The target is a bacterial protein annotated as an SgcJ/EcaC family oxidoreductase. Its binding site combines helix and strand residues, many of them aromatic or otherwise hydrophobic, with loops that offer polar side chains and backbone groups. The binder is a 64-residue miniprotein. Everything said here about structure and binding comes from computational prediction, not measurement.

Target sequence: MSDARAVALIVEVETAWNSHDMERFAACFAADADFVNVGGWWWRGRDEIQENHAILHLTSFKGSVMDIQLAALKVVVPEVFVLHVKWRMTGHGKSGVESTTDPRHGIWSWVVRDRGGNLQIVSAQNTETLPMPSDHPLAHLTPR

Starting binder: MNKRLLEYGQELNEQMKEYFAEEFGVDPDLDGEELVEAIVEKLEEDFPDPEEVALDIFDRVLSF

Folding the sequences together gives this model.
């Protein structure tokens, strides 16, 4: 598994998100994939992943722009990898604001399976960096 | 009602409507907009800003 193949998967996920095409987004996942969102909600299977992300992209994320960067690649066995990706989002809805320029950030961890050159995400777990007021003592700290 | 709450009411799928109806003790046969209105009404009992609270709940559950 090369970084180039990992980056290609990341680009496909990012492109699907930024096109707001949740059928294309969900196609990056295995049919029986697990998706756990930043709030701990667990969506089971590609169909639930698609349907619930479609709600998001018709509501709070319809103006969103996502940037996803490879942070780490781990080869567990030849056909199974763990990708840690950093994401940054703007243009989402927040409180009474339909589209904010204030960014959200986080780390998304994907377990990826290679089936004959076809990469599919079989498990995705998302952790959002907690927002802090600019005057909070920890506001300057960057997770390592 | 807040625009994003109206959008949630229009877009919630049956699984999510059943989930929220159960959690808030409202009629699961309501259409999505009526369901959201009923949830806001329940929240009025405990919160002075029930639409904002409902919005935060929906945004938190329906995230990525």
């Amino acid at each position: 598994m090369s970084d180039a193949r990992a980056v290609a998967l990341i680009v496909e996920v990012e492109t699907a998100w930024n096109s707001h095409d949740m059928e294309r987004f969900a196609a990056c996942f295995a049919a029986d994939a697990d998706f756990v969102n930043v709030g701990g909600w667990w969506w089971r299977g590609r169909d639930e992943i698609q349907e619930n992300h479609a709600i998001l992209h018709l509501t709070s994320f319809k103006g969103s722009v996502m940037d996803i960067q490879l942070a780490a690649l781990k080869v567990v066995v030849p056909e199974v990898f763990v990708l840690h990706v950093k994401w940054r989002m703007t243009g989402h809805g927040k409180s009474g604001v339909e589209s904010t320029t204030d960014p959200r950030h986080g780390i998304w961890s994907w377990v990826v399976r290679d089936r004959g050159g076809n990469l599919q995400i079989v498990s995705a777990q998302n952790t959002e960096t907690l927002p802090m007021p600019s005057d909070h003592p920890l506001a300057h700290l960057t997770p390592r | 009602m807040n625009k994003r709450l109206l959008e949630y009411g229009q877009e919630l799928n049956e699984q999510m409507k059943e989930y929220f109806a159960e959690e808030f003790g409202v009629d699961p046969d309501l259409d999505g907009e009526e369901l959201v209105e009923a949830i806001v009404e329940k929240l009025e009992e405990d919160f002075p800003d029930p639409e904002e609270v409902a919005l935060d709940i929906f945004d938190r559950v329906l995230s990525f």

At the outset, the binder's first helix lies along target I55, L58 and T59 and reaches the loop from G93 to E98. Its second and fourth helices meet target W41, and its terminal F64 sits among hydrophobic side chains. Each candidate is made from, and compared with, the best design so far, which I call the template. Replacements always refer to the binder.

The first candidate is E52K, in the fourth helix, where the glutamate rests against target S95. The model says this weakens the interface, and it cannot place the variant with confidence. The glutamate has no salt bridge to lose, so any role for its charge is probably longer in range or internal to the binder.

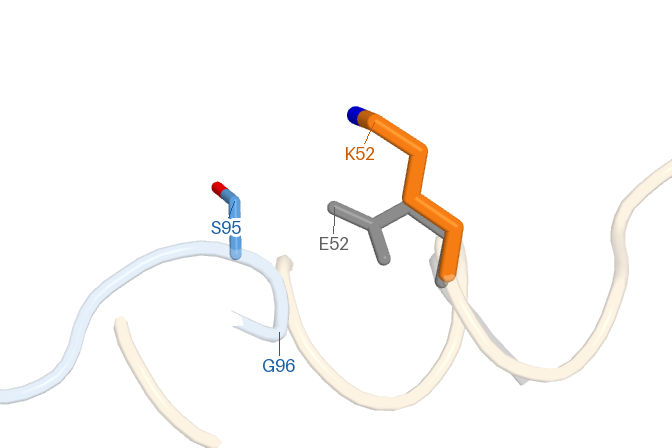
E52K near target S95 and G96, with the old side chain in gray, the new one in orange and target residues in blue. These views use one predicted model apiece and draw its polar contacts as dashes; the text counts only contacts that most of the models share.

Y8N replaces a first-helix tyrosine that lies against target I55 and T59. The binder bearing it is predicted to hold the target less well than the template. No reliable binding mode emerges, plausibly because a short amide cannot cover the surface that the ring does.

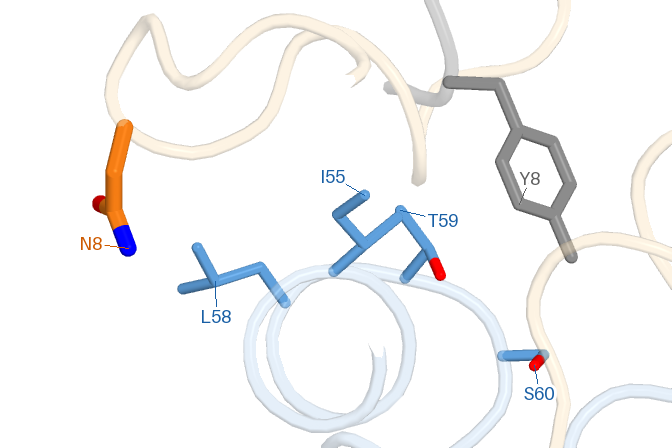
Y8N laid onto the earlier design's pose, with target I55, L58, T59 and S60.

K3E+E7R+E11Y alters the first helix more broadly. Binder K3 pairs with target E98 but lies near the like-charged K62; binder E7 touches T59 and pairs with K62 but lies near the like-charged E98; binder E11 touches L58 and T59. Incorporating the set is expected to boost affinity greatly, and it becomes the template.

E3 has no steady target contact. R7 forms a salt bridge with target E98, lies along K62 and hydrogen bonds to the L58 backbone, while Y11 rests on L58. Elsewhere, binder R4 gains a salt bridge to E98 and F64 gains contact with target N126, though V61 loses its backbone hydrogen bond to target N37. Better charge matching around E98 is a reasonable explanation, but the replacements come together and none can take the credit alone.

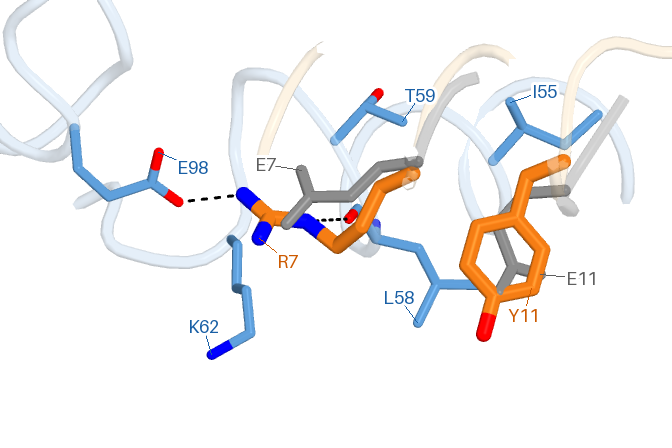
E7R and E11Y with target I55, L58, T59, K62 and E98.

F64L changes the terminal phenylalanine, which nestles among target W17, F61, M66, W87, M89 and W108 and hydrogen bonds through its backbone to N126. Following this replacement, the binder is predicted to bind far less tightly, and its position becomes uncertain. Leucine is hydrophobic too, so the pocket seems to need the size and flat face of a ring.

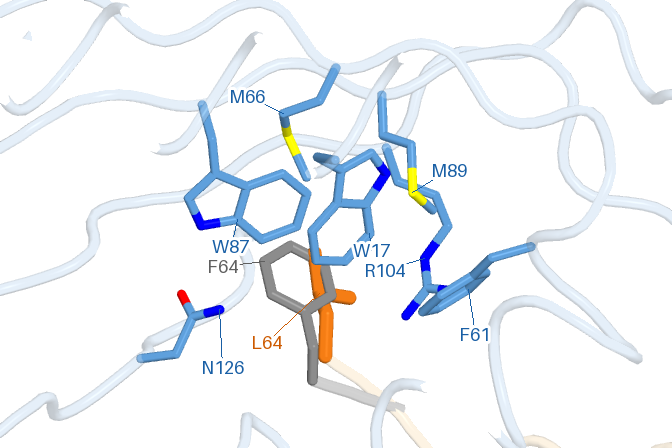
F64L with target W17, F61, M66, W87, M89, R104 and N126.

R7Q replaces the arginine that engages target E98, K62 and the L58 backbone. The computed result is severely impaired binding, with no trustworthy arrangement of the complex. Glutamine can donate hydrogen bonds but is shorter and neutral, which suggests that arginine's reach and charge matter here.

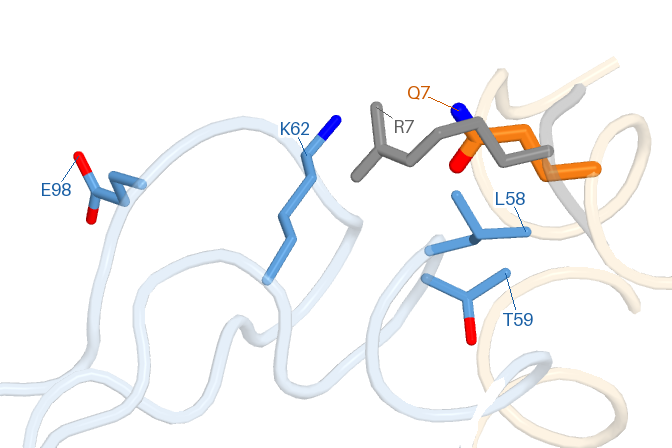
R7Q with target L58, T59, K62 and E98.

Y8T revisits the tyrosine, whose contact in the current template is target T59. The predicted verdict is a much poorer binder, and the model again fails to settle on a placement. Like asparagine, threonine probably leaves too much surface uncovered, and its branched side chain is also less suited to a helix.

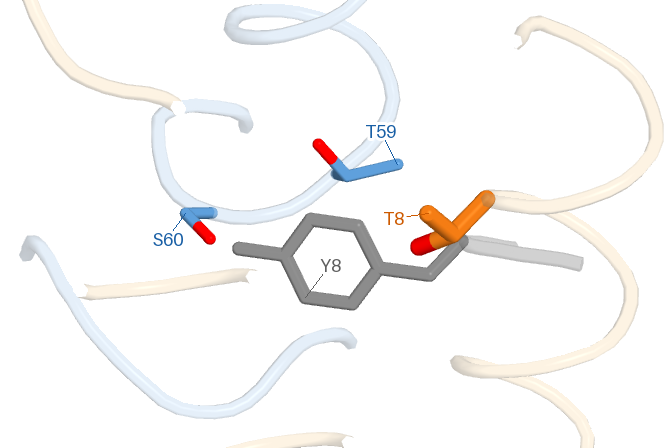
Y8T with target T59 and S60.

N2Y sits in the binder's N-terminal loop, where the asparagine only grazes target G96. The model says it strengthens the interface, and this candidate becomes the template. The tyrosine lies against G96, and binder E52 now contacts that glycine too. Since glycine leaves its backbone exposed, it likely offers a good resting place for a flat ring.

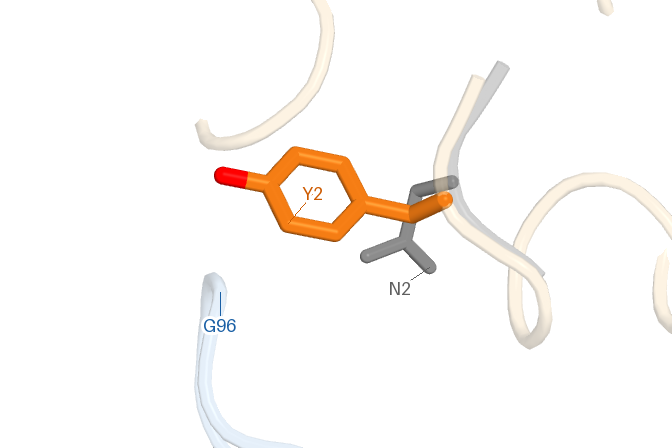
N2Y with target G96.

V61T, in the fourth helix, replaces a valine that leans on target W41. The binder bearing it is predicted to grip the target better than the template, so it is carried forward. The threonine only skims W41, while binder M16 gains contact with that tryptophan. A more polar side chain of similar size may let the neighbors settle better, though the gain need not come from threonine's own contact.

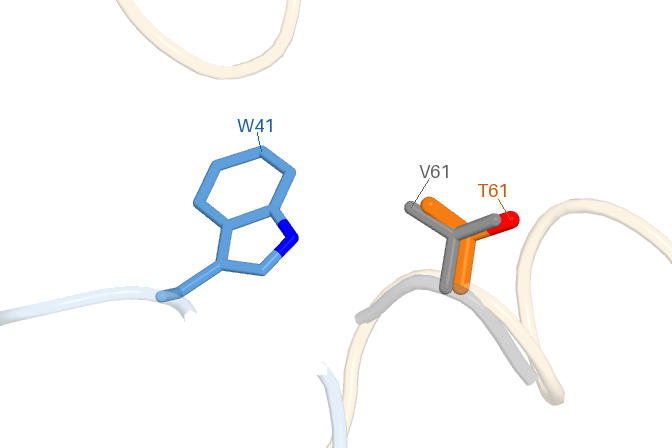
V61T with target W41.

D56N changes a fourth-helix aspartate that touches target S95 and hydrogen bonds to both its side chain and its backbone. Incorporating it is expected to leave affinity about the same, and the template keeps its aspartate. The asparagine makes only glancing contact with S95, so those hydrogen bonds apparently add little net benefit, perhaps because water competes for them.

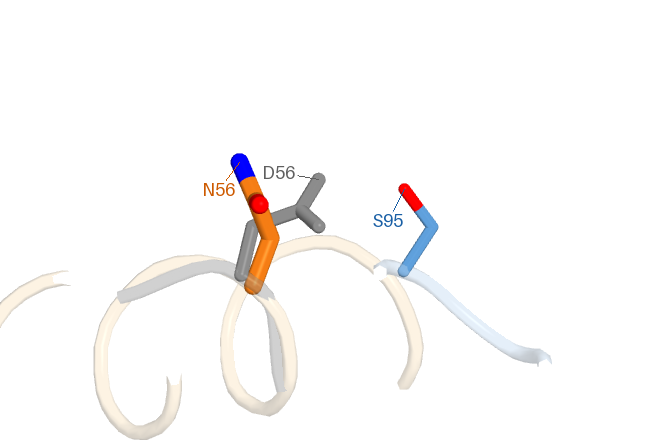
D56N with target S95.

L55F replaces the neighboring leucine, which also rests against target S95. Following this change, predicted binding is far weaker, and the binder cannot be positioned reliably. The larger, more rigid ring may crowd the target loop or disturb the binder's own helix packing.

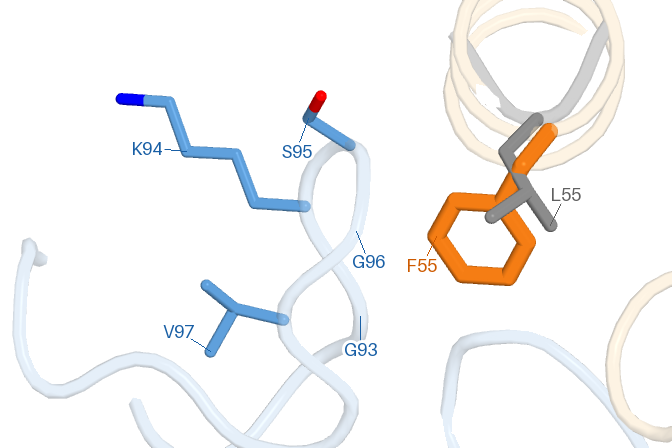
L55F laid onto the earlier design's pose, with target G93, K94, S95, G96 and V97.

R4F replaces a first-helix arginine that runs past target T59, S60 and G93, hydrogen bonds to the backbone of S95 and V97, and pairs with E98. The model reports heavily impaired binding. The phenylalanine touches target K94 instead. Binder Y11 gains contact with T59, but Y2 leaves G96, L55 leaves S95 and R7 loses its salt bridge to E98. I infer that the arginine's polar contacts hold the target loop where these other residues can use it.

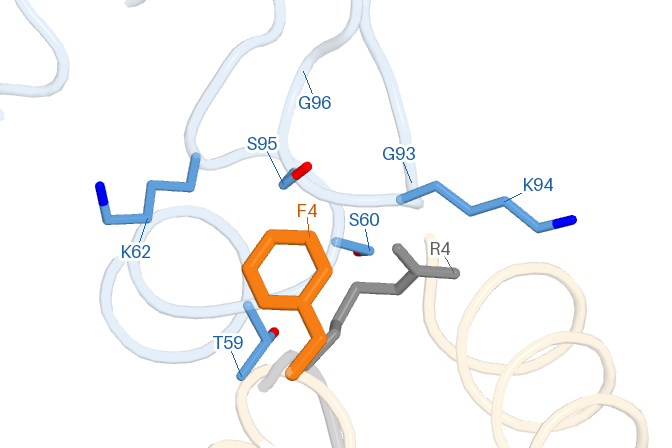
R4F with target T59, S60, K62, G93, K94, S95 and G96.

L62Q lies in the binder's C-terminal loop, where the leucine sits against target W41. In the prediction, this variant is a far worse binder. The glutamine merely brushes target L56 and S60, and binder M16 loses contact with target I55. A polar amide is probably a poor substitute for leucine against the tryptophan, and the neighboring packing appears to suffer with it.

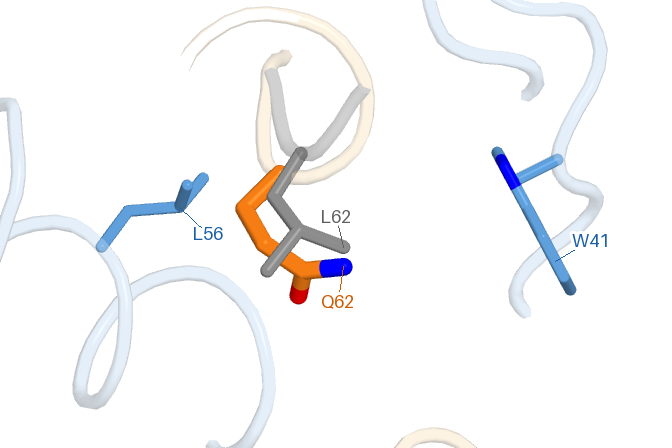
L62Q with target W41 and L56.

E52Q returns to the fourth-helix glutamate, which now touches target G96. The model says it weakens the interface greatly. The glutamine contacts target S95 instead, a small shift that does not explain so large a loss. Both lysine and glutamine remove the negative charge, so that charge may be what counts, although no direct partner for it is evident on the target.

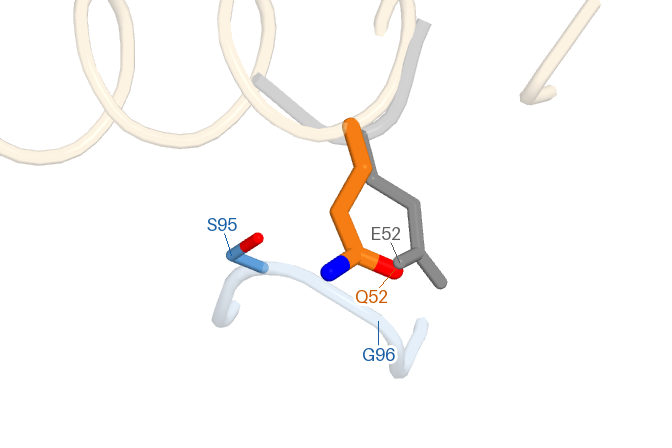
E52Q with target S95 and G96.

F64M replaces the terminal phenylalanine, whose pocket contacts now also include target F35. The binder bearing it is predicted to hold on far less well than the template. Methionine keeps most of the pocket contacts and the backbone hydrogen bond to target N126, but no longer packs against F35 or N126. Binder D59 gains contact with target S60 and T61 a backbone hydrogen bond to W41, while R4 loses S60 and M16 loses W41. As with leucine, the likely lesson is that a nonaromatic side chain fills this pocket less well.

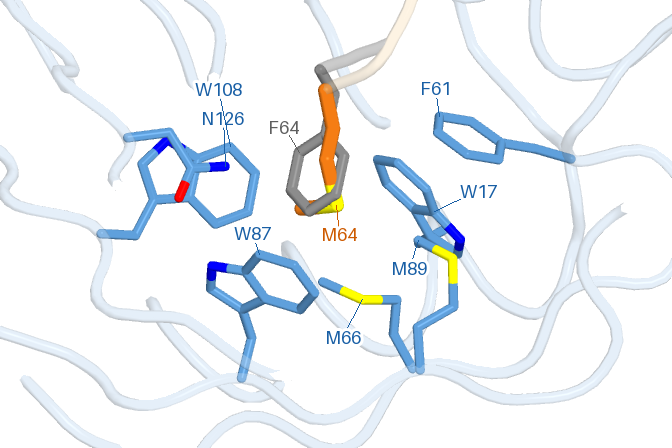
F64M with target W17, F61, M66, W87, M89, W108 and N126.

Y8H puts histidine in place of the tyrosine that lies on target T59. Incorporating it is expected to reduce affinity sharply. The histidine keeps the T59 contact and hydrogen bonds to target S60, as does binder D59, and Y11 gains contact with T59. However, binder Y2 leaves G96, and R4 loses both its S60 contact and its hydrogen bond to the S95 backbone. All the replacements tried here are smaller than tyrosine, suggesting that its bulk helps seat the helix.

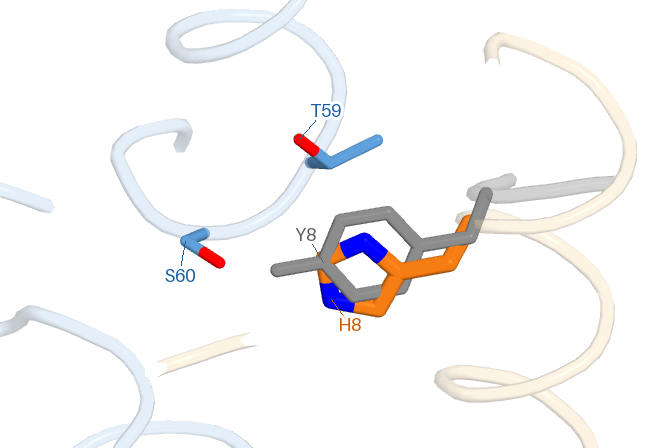
Y8H with target T59 and S60.

R4Q substitutes glutamine for the arginine that links target T59 and S60 to the loop ending at E98. Following this replacement, the modelled binder binds far less tightly. The glutamine touches target S95 without recreating the hydrogen bonds or salt bridge. Again binder Y11 gains T59, while Y2 loses G96 and R7 loses its pairing with E98. Polarity alone appears insufficient.

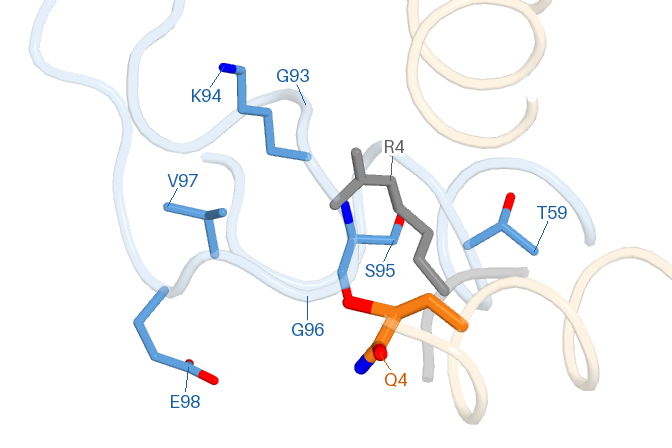
R4Q with target T59, G93, K94, S95, G96, V97 and E98.

R4M puts methionine in place of the same arginine, with its bonds to target S95, V97 and E98. The computed outcome is strongly impaired binding. Methionine retains contact with target T59, and binder D59 gains a backbone hydrogen bond to target H92, but the Y2 contact with G96 and the R7 salt bridge disappear once more. Aromatic, polar and long nonpolar substitutes all fall short, which points to the charged guanidinium group as the organizing feature.

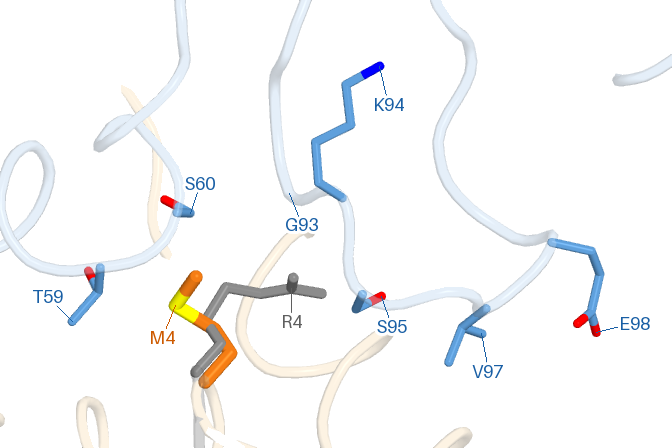
R4M with target T59, S60, G93, K94, S95, V97 and E98.

The best design overall carries N2Y+K3E+E7R+E11Y+V61T. It is predicted to bind far better than the starting binder, and its interface is modelled with confidence.

Final binder: MYERLLRYGQYLNEQMKEYFAEEFGVDPDLDGEELVEAIVEKLEEDFPDPEEVALDIFDRTLSF

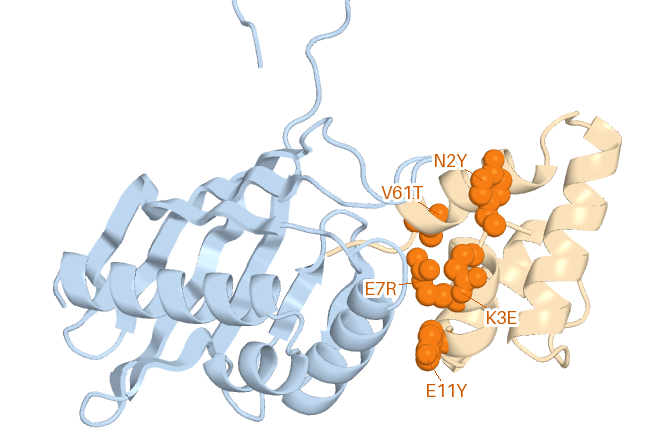
The whole final complex, with the target in pale blue, the binder in pale orange and side chains that differ from the start as orange spheres.

For this target, the predictions favor a binder held at both ends. At one end, arginines at binder positions 4 and 7 pair with target E98 and hydrogen bond to target backbone. At the other, phenylalanine at position 64 fills the pocket formed by target W17, F35, F61, M66, W87, M89 and W108, with its backbone bonded to N126. Binder S63 supports it through hydrogen bonds to target N37 and R104, and N13 bonds to target E51 and N52, though neither position is varied here.

Around these anchors, the predictions favor tyrosine at binder position 8 against target T59, tyrosine at 2 over G96, and leucine at 62 against W41, which binder Q15, M16 and Y19 also touch. E3 and Y11 are supported only as part of a set with R7. In the fourth helix, the preferred residues are glutamate at 52, leucine at 55 and threonine at 61, while position 56 accepts aspartate or asparagine. The changes to avoid, by these predictions, are neutralizing either arginine, removing the negative charge at 52, shrinking position 8, enlarging 55, making 62 polar or giving up the aromatic ring at 64.